Interviewer: The target is a polymerase beta nucleotidyltransferase domain-containing protein from Saganbacteria.

Target sequence: MKKKLNKKDIFKLIRTIVDKSINRVKPQKVILFGSYAYGNPNNDSDVDLLFIKNTKQSNLEKHRFVSSRIDHVLPLDILVKTDFEVDKRLKMGDPFYKEIIKKGRVLYEST

Starting minibinder: MSVKEQVRKLRRAQARLTAIVWRLIRDFFKEFKKLNPGISSEEVQDMKNLMKEGAIDSIFDIFQAIIKKVREENGEDDDEEEEEEEEEEEEE

Co-folded model of the target and the binder:
């Protein structure tokens, strides 16, 4: 009877999910944030991922592009933003993005 | 209270409101999924993500307008927020 993944196993699964998506999504960076990065996740917690992808697609289009190219074996909350969008919010003092950048766990970064 | 301190408090309030709304959206879509098992998990996740993103942006826009008004009434420029990073090193 296997019912609970420990935090280490869940991180391995998250890493695998992200790694498998990279060639299809081609993001600049993927950051894990929220409960699984710096909180206390439970069975109801979503896995919060910020994909930084430089694209001219609309917000809906880029979300669907990424969401359709990643395995949803865990409940994922996916945000897709360009470098420009994140940098703008950081310069304007948005605490939501400040927390992600300061406390988030970078799972992938292109060169 | 100084303008910088007001803005700092507004940013804390923004962060708290965002966290509360984020949680309410998660709880709503958890219940929505239970009541509508025929809707695919992918569709539910798409709706939830769009609502969360919209909430983050709307809360930010409102607080930007509030902060702009506070700065204007005290004779300060909107661009002063970029210097606040150094003063937002607070107890964590």
């Amino acid at each position: 009877m296997k019912k609970k993944l420990n935090k280490k196993d869940i991180f391995k699964l998250i890493r695998t999910i992200v790694d498998k998506s990279i060639n299809r999504v081609k993001p600049q960076k993927v950051i894990l944030f929220g409960s699984y990065a710096y909180g206390n996740p439970n069975n109801d917690s979503d896995v919060d991922l910020l994909f930084i992808k430089n694209t001219k697609q609309s917000n809906l289009e880029k979300h669907r592009f990424v969401s359709s190219r990643i395995d949803h074996v865990l409940p994922l909350d996916i945000l897709v933003k360009t470098d420009f969008e994140v940098d703008k919010r950081l310069k304007m003092g948005d605490p939501f993005y400040k927390e992600i950048i300061k406390k988030g766990r970078v799972l992938y970064e292109s060169t | 209270m100084s303008v910088k301190e007001q803005v700092r408090k507004l940013r804390r309030a923004q962060a708290r409101l965002t966290a509360i709304v984020w949680r309410l959206i998660r709880d709503f879509f958890k219940e929505f999924k239970k009541l509508n098992p025929g809707i695919s998990s992918e569709e539910v996740q798409d709706m939830k993500n769009l609502m969360k993103e919209g909430a983050i942006d709307s809360i930010f826009d409102i607080f930007q307008a509030i902060i702009k008004k506070v700065r204007e009434e005290n004779g300060e420029d909107d661009d002063e927020e970029e210097e606040e990073e150094e003063e937002e090193e607070e107890e964590e």

Designer: Every structure and outcome here is a computer prediction, with no lab measurement behind it.

Interviewer: The first round mutates the binder from R to L at position 11 and Q to Y at 64. R11, in helix 1, hydrogen-bonds to the backbone of target M92 and G93; Q64, in helix 2, rests against M92. Better, worse or equivalent?

Designer: A far worse binder, by prediction. Y64 still meets M92, but leucine cannot make arginine's side-chain hydrogen bonds. That loss may be responsible, though neither mutation is tested alone.

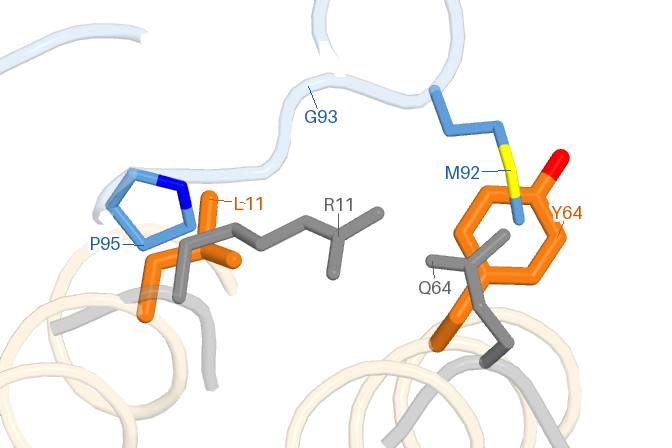
R to L at 11 and Q to Y at 64 near target M92, G93 and P95, with old side chains gray, new ones orange and target residues blue. These views use one predicted model apiece and draw its polar contacts as dashes; the text follows the consensus of the predictions, so the two can differ.

Interviewer: Next, R to F at position 26 and L to F at 50. R26, in helix 1, grazes target D44 and D46; L50, in helix 2, contacts target L60. Does this hold more tightly?

Designer: Seemingly not; the predicted grip stays similar. F26 lies against both aspartates, while F50 has no lasting contact. The starting design remains the current lead.

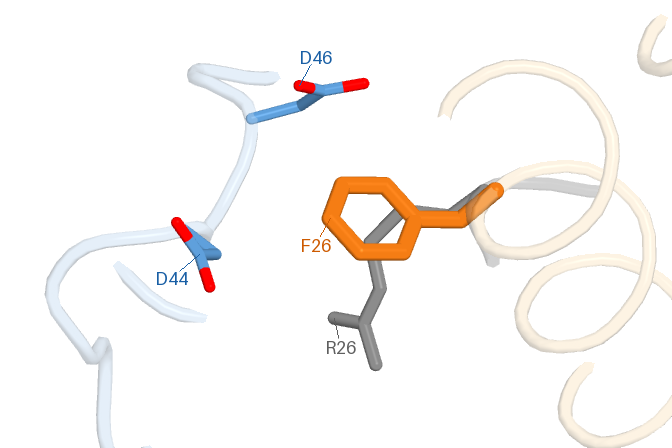
R to F at 26, with target D44 and D46.

Interviewer: Weaker or stronger with I to V at position 56 and Q to N at 64? These helix 2 residues touch target F96 and M92, respectively.

Designer: Neither, as modelled. Valine still reaches F96, and N64 only brushes M92, so slight shortening seems tolerated.

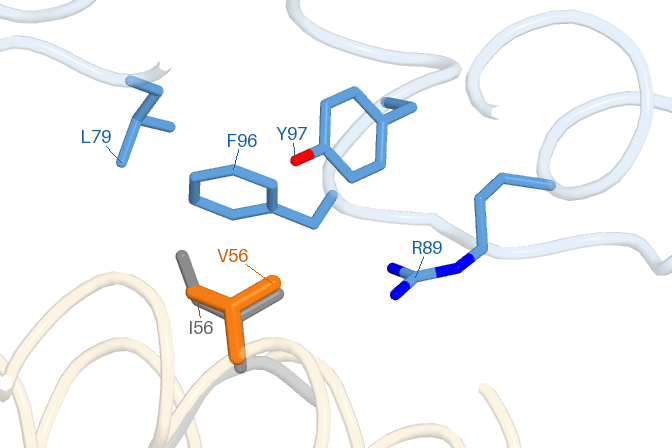
I to V at 56, with target L79, R89, F96 and Y97.

Interviewer: Take E to A at positions 81 and 88, in the binder's tail loop. Only E81 touches the target, at M92. Does binding rise?

Designer: No, predicted binding stays flat. Neither alanine engages the target, suggesting these glutamates contribute little.

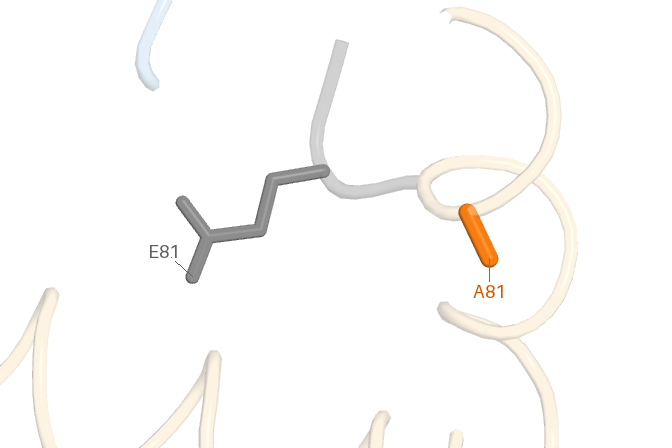
E to A at 81, with the old binder overlaid on the new pose.

Interviewer: Is binding better with Q to E at position 14 and E to S at 42? Q14, in helix 1, hydrogen-bonds to target D94 and touches P95; E42, in helix 2, skims target S68.

Designer: No, it is computed to be about the same. S42 loses touch. E14 keeps P95 but puts a negative charge beside D94, and the contacts don't explain why that is tolerated.

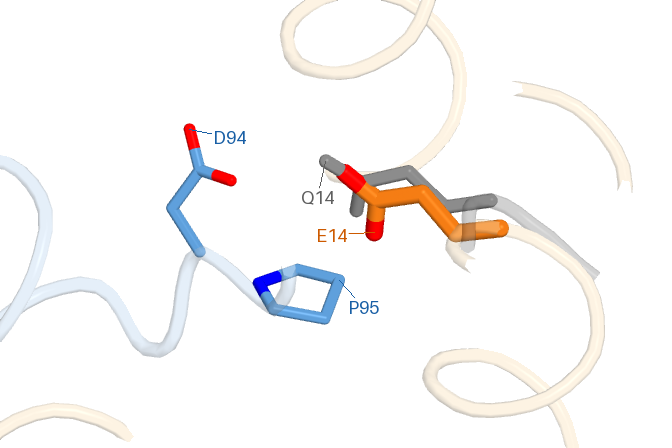
Q to E at 14, with target D94 and P95.

Interviewer: Evaluate E to K at position 42 and K to R at 48. E42 still skims target S68; K48, also in helix 2, forms salt bridges with target D46 and D77.

Designer: A better binder in the prediction, and this becomes the current lead. K42 meets target H72. R48 keeps the bridges and hydrogen-bonds to the target's L76 backbone, as binder N49 now does too. Arginine's broad charged tip may suit this acidic patch, but either mutation could be responsible.

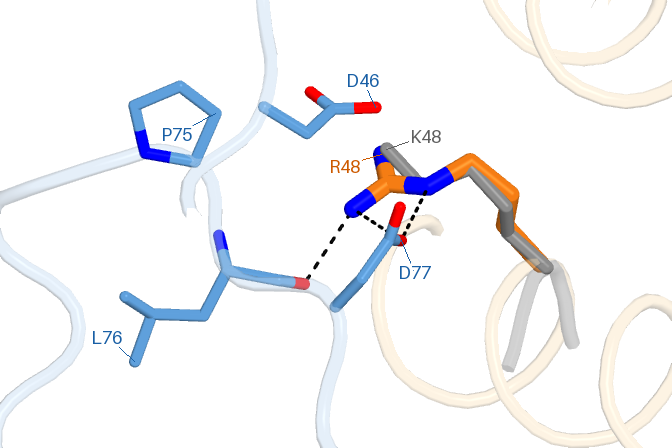
K to R at 48, with target D46, P75, L76 and D77.

Interviewer: Now Q to Y at position 14 and R to W at 26. Q14 bonds to target D94, and R26 now pairs with target D46. A tighter hold?

Designer: Seemingly not; the predicted grip loosens greatly. No reliable binding pose emerges, so contacts cannot explain it. One or both bulky rings may fit poorly.

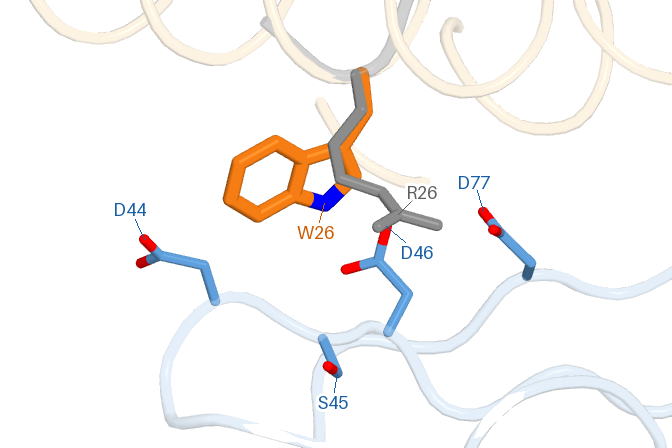
R to W at 26, overlaid on the earlier design's pose, with target D44, S45, D46 and D77.

Interviewer: Weaker or stronger with Q to N at position 45 and N to S at 49, both in helix 2? Q45 hydrogen-bonds to target H72 and the L76 backbone. N49 bonds to that backbone too and touches target H63 and D77.

Designer: Predicted stronger, so both join the current lead. N45 keeps those bonds and adds the target's L74 backbone, while S49 bonds to its I78 backbone. Shorter polar side chains may fit better along this exposed strand edge.

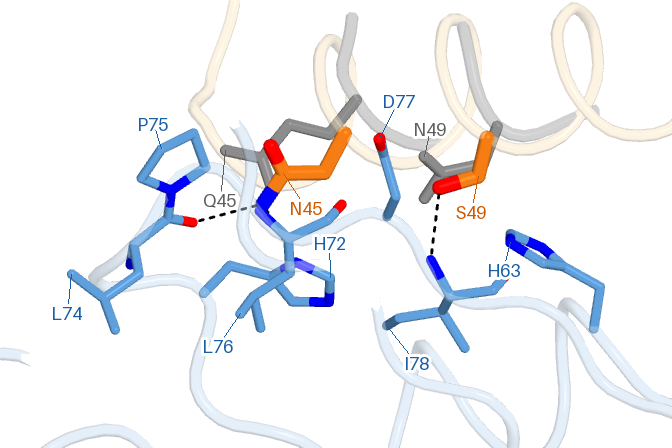
Q to N at 45 and N to S at 49, with target H63, H72 and L74 through I78.

Interviewer: Consider W to Y at position 22 and S back to N at 49. W22, in helix 1, lies against target F33, D48 and F96; S49 meets target H63 and I78. Does binding rise?

Designer: No, it is expected to fall. Y22 keeps only F96. N49 gains hydrogen bonds, yet binder L50 loses its contacts and binder D57 its bridge to target K81. The larger asparagine may displace the helix, though the smaller ring could also matter.

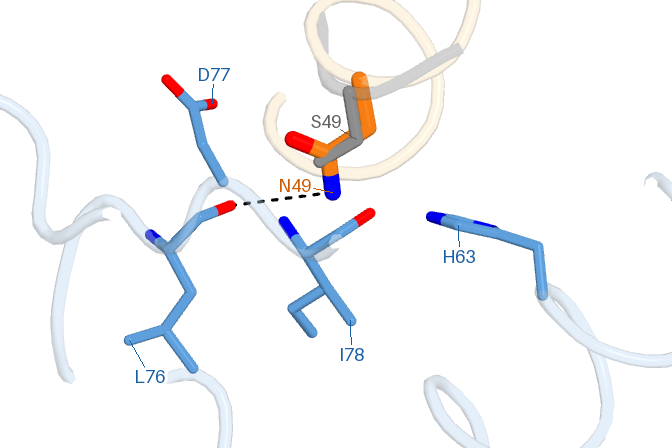
S to N at 49, with target H63, L76, D77 and I78.

Interviewer: Is binding better with R to H at position 48 and E to D at 53? R48 holds target D46, D77 and L76; E53, further along helix 2, pairs with target K81.

Designer: No, worse, as modelled. D53 keeps its salt bridge, but H48 hardly reaches D77, and binder K30 loses target D44. Histidine is shorter and mostly uncharged, making it the likelier cause.

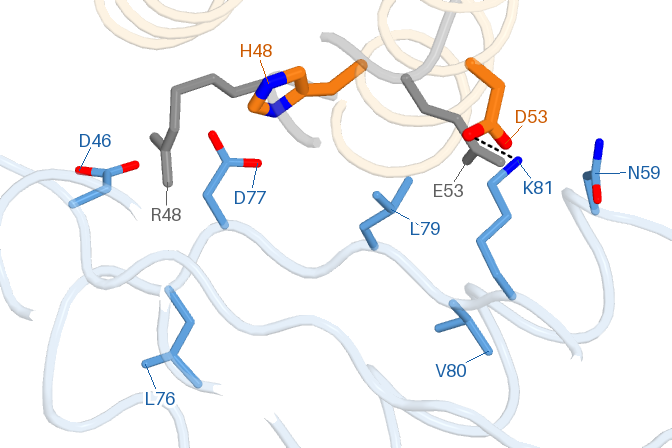
R to H at 48 and E to D at 53, with target residues including D46, D77 and K81.

Interviewer: Evaluate Q to N at position 64 and R to F at 71, both in helix 2. Q64 touches target M92; R71 has no stable partner.

Designer: Predicted equivalent. N64 again only brushes M92 and F71 finds no partner, so both sites look peripheral.

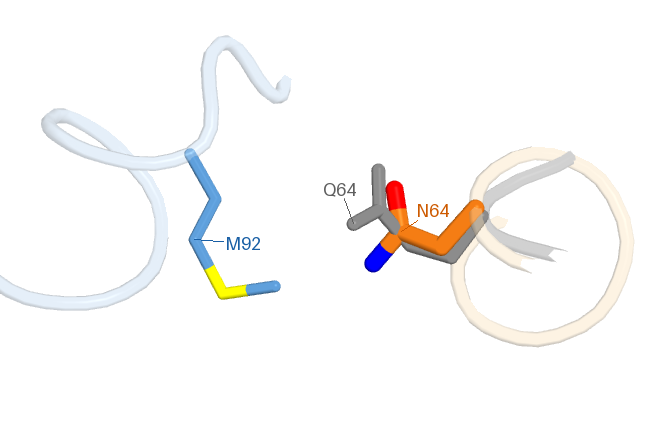
Q to N at 64, with target M92.

Interviewer: Then K to R at position 30 and E to A at 82. K30, in helix 1, pairs with target D44; E82, in the tail, grazes target K91. A firmer hold?

Designer: Apparently not; the modelled grip is similar. A82 loses contact, and R30 preserves the salt bridge, so either positive residue seems to serve.

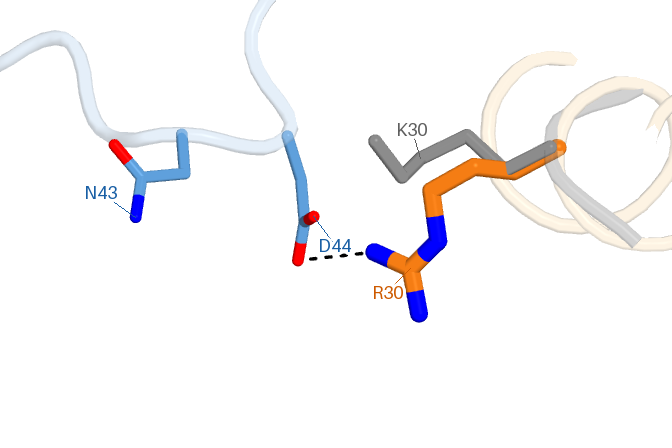
K to R at 30, with target N43 and D44.

Interviewer: Weaker or stronger with R to Q at position 26 and L to S at 50? R26 now rests on target D44, and L50 on target L60 and H63.

Designer: Neither, by prediction. Q26 shifts to target D46 and S50 loses contact. Neither the charge nor the hydrophobic packing appears essential.

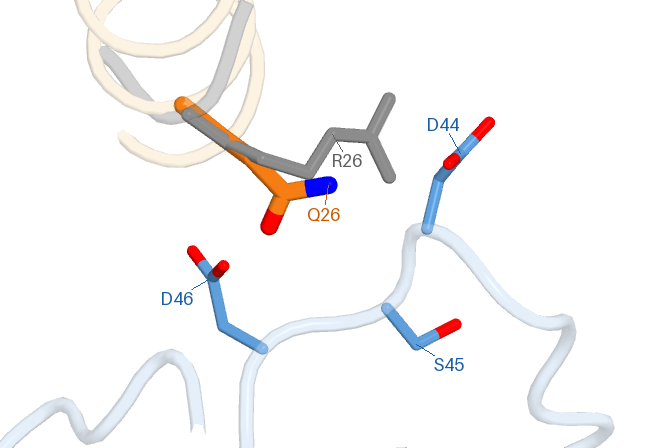
R to Q at 26, with target D44, S45 and D46.

Interviewer: Does binding rise with R to D at position 8 and L to Y at 50? R8, early in helix 1, has no regular contact; L50 meets target L60 and H63.

Designer: No, computed binding stays flat. D8 stays clear and Y50 keeps leucine's partners. Binder D57 loses its bridge to target K81, so that pairing may be dispensable.

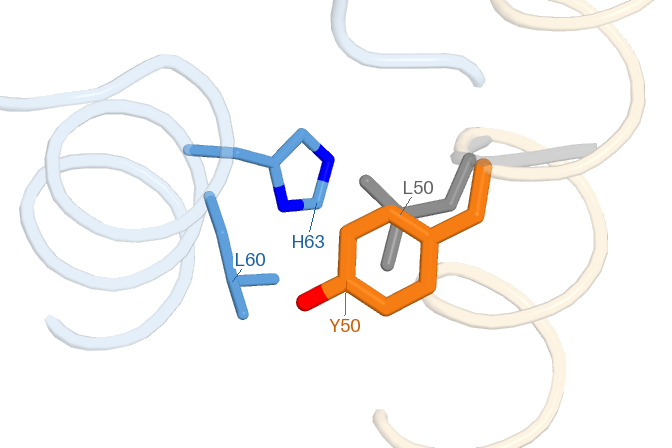
L to Y at 50, with target L60 and H63.

Interviewer: Is binding better with E to G at position 53 and E to A at 82? E53 pairs with target K81, and E82 skims target K91.

Designer: No, about the same in the prediction. G53 merely grazes target L79, and A82 touches nothing steadily. Tolerating this lost bridge further implicates H48 in the earlier decline.

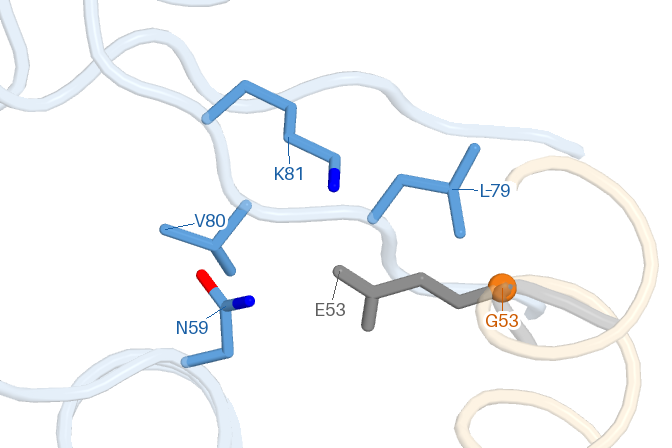
E to G at 53, with target N59, L79, V80 and K81.

Interviewer: Evaluate W to F at position 22 and D to G at 46. W22 contacts target F33, D48 and F96. Binder D46, in helix 2, touches target H63 and hydrogen-bonds to S67.

Designer: Equivalent, as computed. G46 loses that bond, and F22 keeps only F96, as tyrosine did. This points toward N49 in that earlier decline, though tyrosine's hydroxyl could matter.

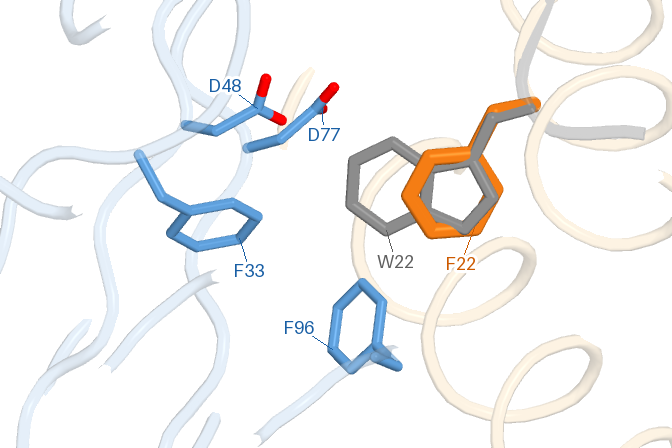
W to F at 22, with target F33, D48, D77 and F96.

Interviewer: Which design comes out best?

Designer: The current lead, carrying K42, N45, R48 and S49, is predicted to bind far better than the start, with a confidently modelled interface.

Final sequence: MSVKEQVRKLRRAQARLTAIVWRLIRDFFKEFKKLNPGISSKEVNDMRSLMKEGAIDSIFDIFQAIIKKVREENGEDDDEEEEEEEEEEEEE

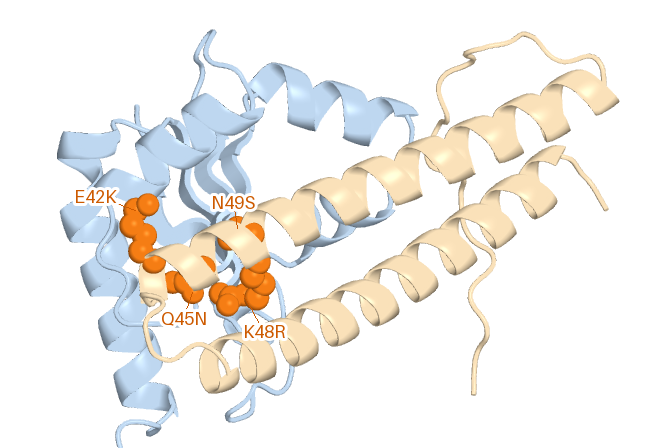
The final complex, with the target pale blue, the binder pale orange and side chains that differ from the start as orange spheres.

Interviewer: What does this target want from a binder?

Designer: The predictions favor a polar face on helix 2: arginine at 48 against target D46 and D77, short hydrogen-bonding residues at 45 and 49 along the target backbone from L74 to I78, and lysine at 42 near target H72. These arrived in pairs, so individual credit is uncertain.

They also support keeping R11 against the target's M92 and G93 backbone, a positive residue at 30 for target D44, and an aromatic at 22 and hydrophobic residue at 56 for target F96. Binder positions 46, 50 and 53 and the tested tail sites tolerate change.

The combinations they disfavor are L11 with Y64, Y14 with W26, Y22 with N49, and H48 with D53. Added aromatic bulk brings no predicted gain in any round.